The target was an ANTAR domain-containing protein, with this sequence: MRLRDEIVGALNLFRATPGPFDPAATPLAQALADVATISLLQQRSMHRSTVLNEQLQTALNSRVLIEQAKGKLAERRGIDMEQAFTTLRGYARAHNRRLSDLARAFIDDSEPLPGLRS

The starting antibody Fv, with its heavy chain (HC) and light chain (LC) each numbered sequentially, was: VH: EVQLVESGGGLVQPGRSLRLSCTASGFTFSDYDMSWVRQAPGKGLEWVAEIKDKEVDYHTEYAESVKGRFTISRDDSKSIVYLQMNSLRTEDTALYYCTRVKVIYDETEDYYYHLMDVWGKGTTVTVSS VL: DIQMTQSPSSVSASVGDRVTITCRASQSIYNALNWYQQKPGKAPKLLIYAASSLQSGVPSRFSGSGSGTDFTLTISSLQPEDFASYFCQQSSDPVSTFGGGTKVEME

Co-folded model of the target and the binder:
């Protein structure tokens, strides 16, 4: 078996004194193979979870910026939050902007943003 | 069948004007952005102009090389996009492609991707004395 | 305007070869990069959008990768119909720009 061949190689690395394989070592070799397999699957799961967590944090931060920009625009123009969102998305659509980047610029007053601030 | 058919190309002298037309069929024209891309003989692709759909008030953009001389426009009732080319120069000599611009909204990124998913066969414009 | 630097300008390859084409943007365009194929005498054809998304009907031997400023188009096993010119295009800016093109030709 592919897994058992790998485990036999690992067992040779851990032996203090080289010698012929003990037939009773097969259950140990199989147990080590199972642990190695579980460890590899767990490592892949942790990597996927780390990537997902980073994606979720980025999405949350973007949503906060967008909600703040919606509130600022809605207050400034006396419109509701849905109208404010539609206005921001339309501007982003027209100017090829990421909505979170537009929201940041609007909140910070860091850009002139023609047609949006007036 | 989705099709874009350009027309109006020809031979003109420098300083003159020409109007290109692109007739669209097989899709809901008003739902798409439209653009013009040109290719000089033996050269690469050059983006020229784009006009967005009605939802964003037909917003237009131009390459710096044509700004102030070219005007893109559209007639949604006829499914036609136009390129009015004024003050033509020899460097405007090219094959002019009409393109359909598909816009894909990514809710995760809150971003609109723009891609030219349909191209016409092009119409040739030659500007020569 | 965002400058798109495409390399190499040409490559000679044989059927079955792996071909890699790179495209570099003068500033971050996130993943707003498209790849087009143009065969001689024909209009360009969209291959890949959003850096890595394969257009419908495009063979799976074509793949795209990258984000930010550095992007790659890969043809995993070149076929006779793949000898063509390839162009990248950024659509992050309202003023779009193309790379200079890469001609893939038979060795």
């Amino acid at each position: 078996m592919r897994l058992r061949d790998e485990i036999v190689g690992a067992l040779n690395l851990f032996r203090a004194t080289p010698g012929p394989f003990d037939p009773a070592a097969t259950p140990l070799a199989q147990a080590l193979a199972d642990v190695a397999t579980i460890s590899l699957l767990q490592q892949r799961s942790m990597h996927r979870s780390t990537v997902l967590n980073e994606q979720l944090q980025t999405a949350l931060n973007s949503r906060v910026l967008i909600e703040q920009a919606k509130g600022k625009l809605a207050e400034r123009r006396g419109i509701d939050m849905e109208q404010a969102f539609t206005t921001l998305r339309g501007y982003a659509r027209a100017h090829n902007r990421r909505l979170s980047d537009l929201a940041r610029a609007f909140i910070d007053d860091s850009e002139p943003l023609p047609g949006l601030r007036s | 069948e989705v099709q874009l058919v350009e027309s109006g190309g020809g031979l003109v002298q420098p300083g003159r004007s020409l109007r290109l037309s692109c007739t669209a069929s097989g899709f809901t024209f008003s739902d798409y952005d439209m653009s013009w891309v040109r290719q000089a003989p033996g050269k690469g692709l050059e983006w020229v102009a784009e006009i967005k759909d009605k939802e964003v008030d037909y917003h237009t953009e131009y390459a710096e090389s044509v700004k102030g001389r070219f005007t893109i426009s559209r007639d949604d009732s006829k499914s036609i996009v136009y390129l009015q080319m004024n003050s033509l120069r020899t460097e405007d000599t090219a094959l002019y492609y009409c393109t359909r611009v598909k816009v894909i909204y990514d809710e995760t990124e809150d971003y609109y991707y723009h891609l030219m998913d349909v191209w016409g066969k092009g119409t040739t414009v030659t500007v020569s004395s | 305007d965002i400058q798109m630097t495409q390399s190499p300008s040409s490559v000679s390859a044989s059927v079955g070869d792996r071909v890699t084409i790179t495209c570099r943007a003068s500033q971050s365009i996130y993943n707003a990069l498209n790849w087009y194929q143009q065969k001689p005498g024909k209009a360009p054809k969209l291959l890949i959008y959003a850096a890595s998304s394969l257009q419908s009907g495009v063979p799976s031997r074509f793949s795209g990768s990258g984000s930010g400023t550095d992007f790659t188009l890969t043809i995993s096993s070149l076929q006779p119909e793949d000898f063509a010119s390839y162009f990248c295009q950024q659509s992050s800016d309202p003023v779009s720009t193309f790379g200079g093109g890469t001609k893939v030709e038979m060795e």

Every structure and effect described here was computed by comparing predicted interfaces, and none was measured.

The first mutant was HC Y105→Q + LC D93→N. HC Y105 had only grazed target R89, while LC D93 had hydrogen-bonded through its backbone to target N96. The pair was predicted to be neutral, so the starting design was kept. HC Q105 formed a hydrogen bond to target R89, but LC N93 was left with little contact, and the bonds from LC Y30 to target D101 and from LC S91 to target N96 disappeared. The gain and the losses may have cancelled.

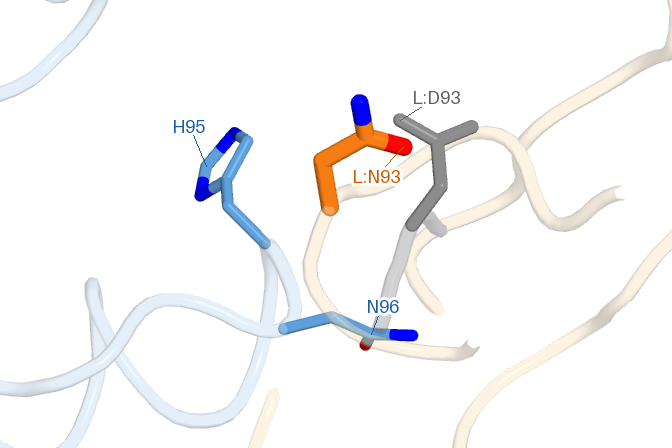
LC D93→N beside target H95 and N96, with the old side chain in gray, the new one in orange and target residues in blue. Dashes in these pictures mark polar contacts in a single prediction; the text counts only contacts that most of the models share.

HC V56→W replaced a valine that had rested against target G90, R93 and A94. Predicted affinity was far lower than for the starting design. The mutant could not be placed reliably on the target, so its contacts were unknown. Glycine and alanine let a partner come close to a helix, and tryptophan was probably too large for that spot.

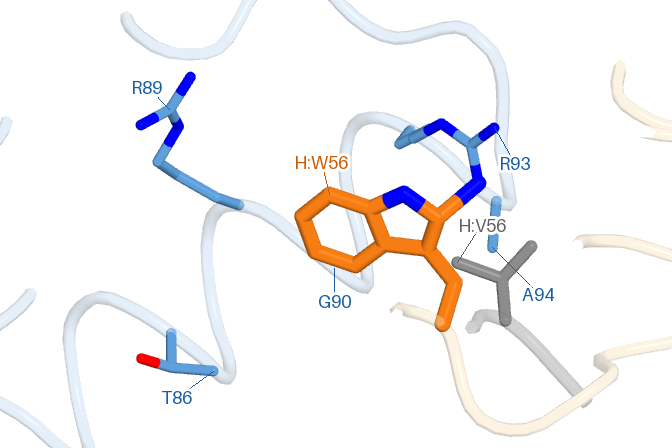
HC V56→W with target T86, R89, G90, R93 and A94.

HC D33→Q changed an aspartate that had formed a salt bridge with target R93. The calculation disfavored this mutation. No dependable bound structure emerged, but glutamine carries no charge, so a weaker attraction to the arginine was a plausible cause.

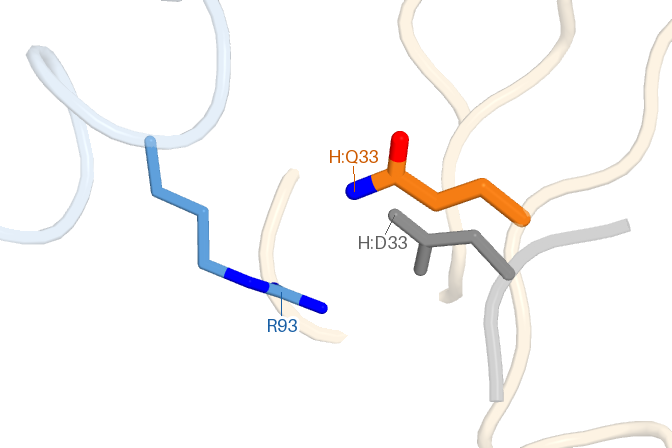
HC D33→Q with target R93.

LC P94→E altered a CDR-L3 proline that had lain against target H95 and N96. It was predicted to boost binding, and the mutant became the best design so far. The glutamate stayed in contact with target H95 and hydrogen-bonded to it, which a proline side chain cannot do. Elsewhere, HC D110 gained a salt bridge with target R63 and HC H114 a hydrogen bond to target N96, while LC S91 lost its backbone bond to that asparagine. The added polar contacts likely outweighed the loss.

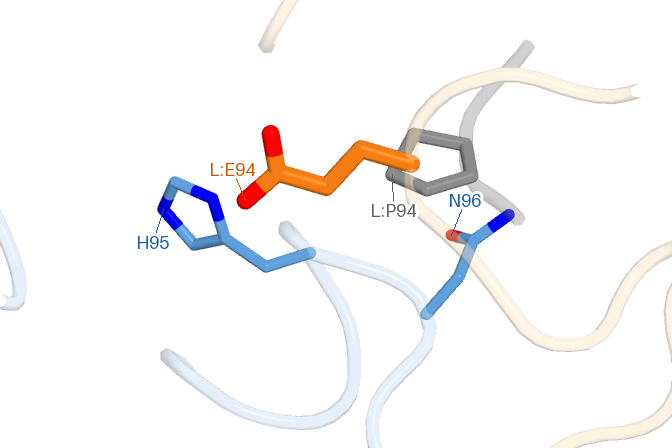
LC P94→E with target H95 and N96.

On that background came HC D53→N + HC H114→F. The aspartate had been salt-bridged to target R93, and the histidine had touched and hydrogen-bonded to target N96. This mutant was expected to be a stronger binder, and both mutations were carried forward. HC N53 held target R93 by a hydrogen bond, and HC F114 still leaned on target N96. HC Y105 also settled against target R89, and HC D110 against target I66. Better packing may have repaid the polar interactions given up, though neither mutation was tested alone.

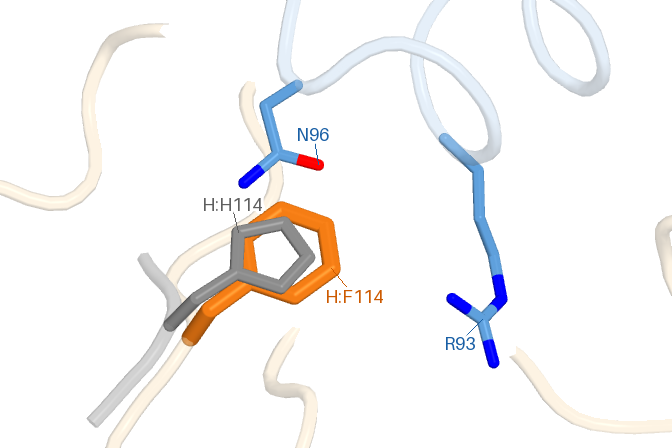
HC H114→F with target R93 and N96.

HC V56→Q + HC F114→Y changed the valine lying across target G90, R93 and A94, along with the phenylalanine beside target N96. Together they were predicted to diminish binding relative to the best design so far. HC Y114 hydrogen-bonded to the backbone of target R93, but HC Q56 touched only that arginine, which lost its contacts with HC K52 and HC N53. A longer, polar residue may have fitted the helix less closely than valine, although the tyrosine could also have contributed.

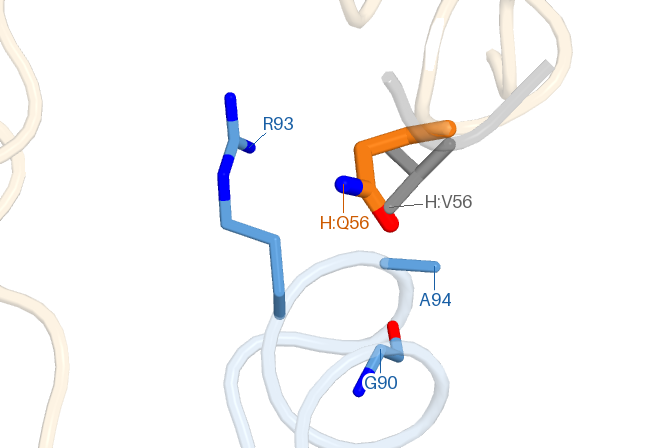
HC V56→Q with target G90, R93 and A94.

LC S91→T + LC S92→H replaced two serines that had only brushed target N96. The calculation favored the pair, making this the best design so far. LC T91 restored the backbone hydrogen bond to target N96, whereas LC H92 remained at the fringe. HC K52 gained a bond to the backbone of target A94, HC Y112 met target A92 and LC E94 met target N96, though HC D110 left target I66. The mutations perhaps worked by adjusting the shape of CDR-L3, but their separate shares could not be told.

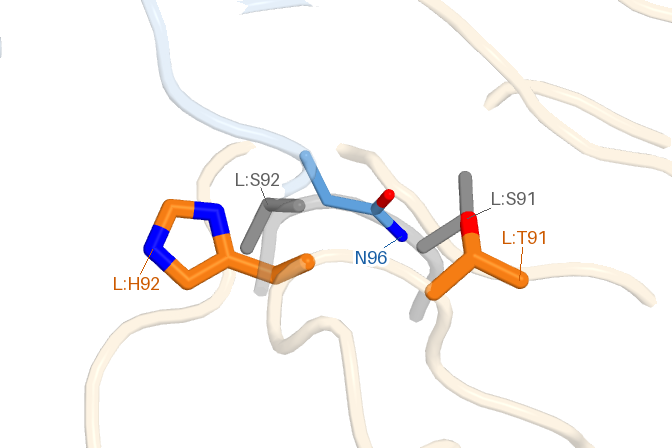
LC S91→T + LC S92→H with target N96.

HC K52→W exchanged a lysine that had run alongside target R93 and A94, hydrogen-bonding to the backbone of the latter and to target N96. The mutation was predicted to be strongly deleterious. The calculation gave no trustworthy arrangement of the complex. A rigid, bulky ring presumably could not follow the path of the slender lysine or replace its hydrogen bonds.

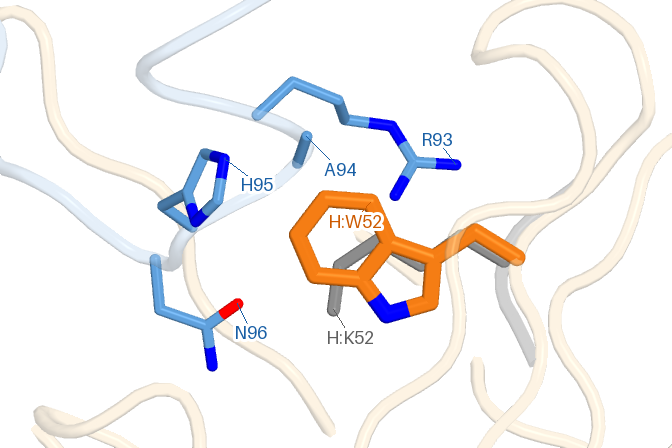
HC K52→W laid onto the earlier design's pose, with target R93, A94, H95 and N96.

In HC Y111→M + LC Y30→L, two tyrosines became nonaromatic, hydrophobic residues. Both had touched target R98, and HC Y111 had also reached target R97. Predicted affinity was essentially unchanged, and the tyrosines were retained. Both replacements still lay against target R98, although the target R97 contact went, as did the bond from HC H59 to target A94 and the packing of LC E94 against target N96. Nonpolar contact with the arginine seemed to be enough here, with or without a ring.

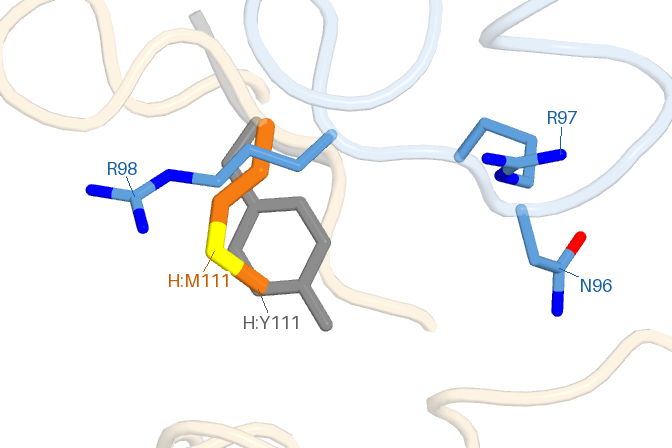
HC Y111→M with target N96, R97 and R98.

HC D33→S returned to the aspartate paired with target R93. The mutant was expected to be a much weaker binder than the best design so far. Serine hardly reached the arginine, and although HC F114 now touched it, the hydrogen bonds from HC N53 to target R93 and from HC Y112 to target R89 were lost. Since a longer and a shorter neutral residue had both been disfavored, the negative charge was probably what mattered.

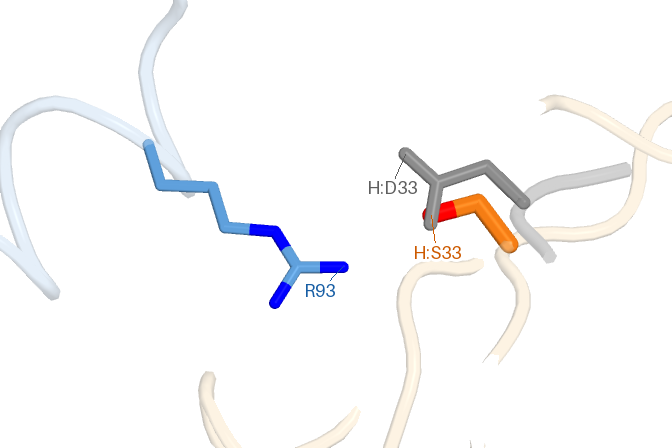
HC D33→S with target R93.

HC V56→Y put a phenol ring in place of the valine covering target G90, R93 and A94. Predicted affinity was lower. The tyrosine touched the same residues, and HC H59 and HC F114 gained contact with target H95 and R93, respectively. However, HC K52 lost its hold on target R93 and its bond to target A94, and HC N53 no longer bonded to the arginine. Extra bulk seemed to displace the neighbors, which also fitted the tryptophan and glutamine results.

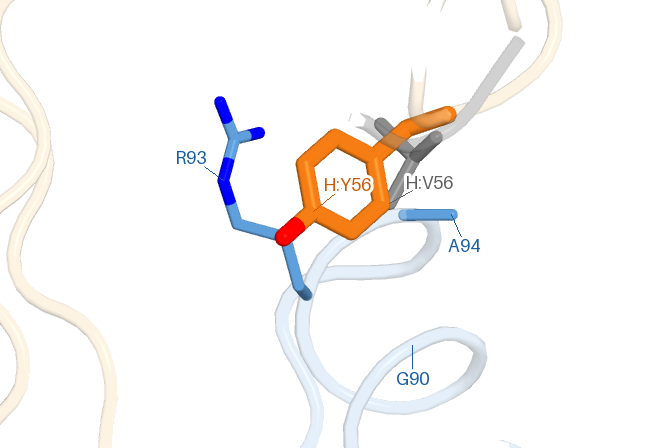
HC V56→Y with target G90, R93 and A94.

HC D110→Y + HC F114→R changed two CDR-H3 residues. The aspartate had sat against target L99, joined to it by a hydrogen bond between backbones, and the phenylalanine had flanked target N96. The calculation heavily disfavored this mutant. HC Y110 traded target L99 for a bond to target R63 and contact with target I66, while HC R114 bonded to target N96. HC E109 switched its salt bridge from target R98 to R89, and HC K52 and HC V103 came away from target R93. Either the lost backbone anchor or a positive charge near the target's arginines could have shifted the loop.

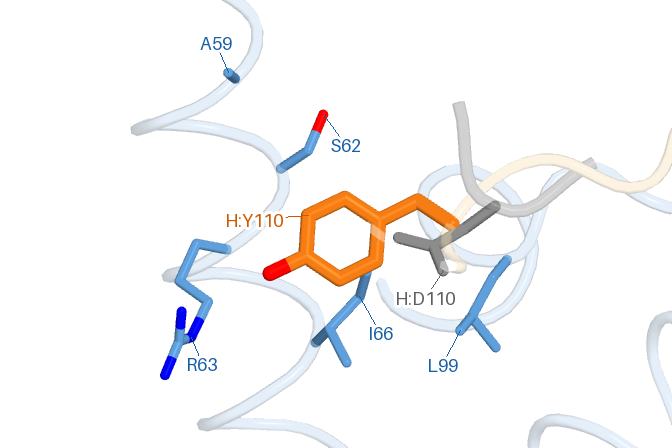
HC D110→Y with target A59, S62, R63, I66 and L99.

Next came HC Y112→H + LC D93→E. The tyrosine had spanned target R89, A92 and R93, hydrogen-bonding to the first, and the aspartate's backbone had bonded to target N96. The pair was predicted to leave binding about the same and was not adopted. LC E93 preserved the backbone bond, while HC H112 touched only target R93 and HC H59 lost its bond to target A94. The contacts did not explain why these losses cost so little.

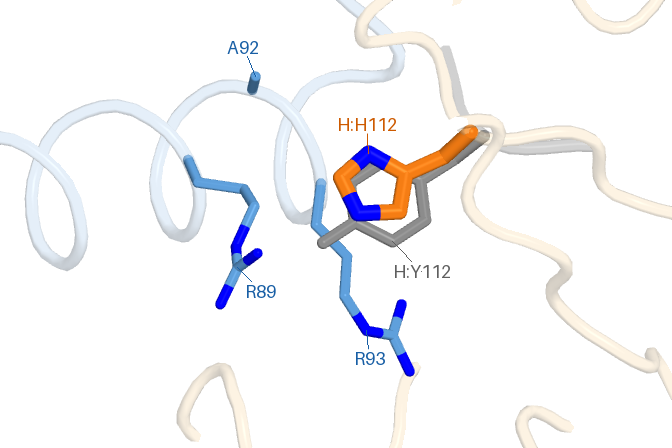
HC Y112→H with target R89, A92 and R93.

HC Y105→K + HC F114→K substituted lysines for the rings resting on target R89 and N96, respectively. This was predicted to diminish binding sharply. HC K114 still touched target N96, but HC K105 sat close to the likewise positive target R89. HC D110 gained polar contacts with target R98, L99 and S100, yet HC E55 lost its salt bridge to target R93, and HC K52 lost contact with that arginine and its bond to target N96. Charge repulsion was a likely cause, though neither lysine could be singled out.

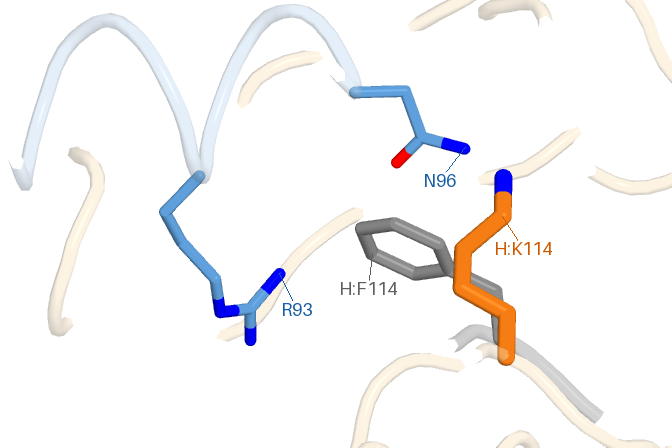
HC F114→K with target R93 and N96.

The best design overall carried HC D53→N + HC H114→F + LC S91→T + LC S92→H + LC P94→E. Its predicted affinity was far higher than that of the starting design, and its interface was modelled with moderate confidence. Its sequence was: VH: EVQLVESGGGLVQPGRSLRLSCTASGFTFSDYDMSWVRQAPGKGLEWVAEIKNKEVDYHTEYAESVKGRFTISRDDSKSIVYLQMNSLRTEDTALYYCTRVKVIYDETEDYYYFLMDVWGKGTTVTVSS VL: DIQMTQSPSSVSASVGDRVTITCRASQSIYNALNWYQQKPGKAPKLLIYAASSLQSGVPSRFSGSGSGTDFTLTISSLQPEDFASYFCQQTHDEVSTFGGGTKVEME

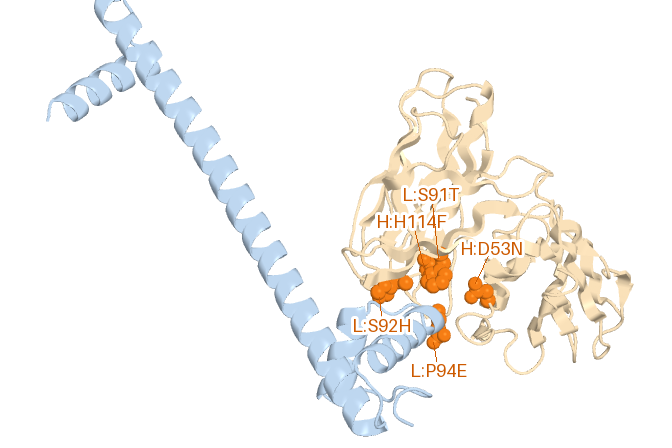
The whole final complex, with the target in pale blue, the binder in pale orange and side chains that differ from the start as orange spheres.

The predictions favored a binder that surrounded target R93 and gripped the stretch from target H95 to L99. Around the arginine, they preferred a negative charge at HC 33, a slender hydrogen-bonding lysine at HC 52 and a compact hydrophobic valine at HC 56, supported by HC N53 and HC E55. Near target H95 and N96, they favored glutamate at LC 94 and, as parts of pairs, phenylalanine at HC 114 and threonine with histidine at LC 91 and 92. HC E109 held target R98 and the backbone of HC D110 held target L99, while LC 30, LC 93, HC 111 and HC 112 tolerated the replacements tried. The calculations argued against neutralizing HC 33, adding bulk at HC 52 or HC 56 and, on the evidence of paired mutations only, bringing new positive charge in CDR-H3 toward this arginine-rich surface.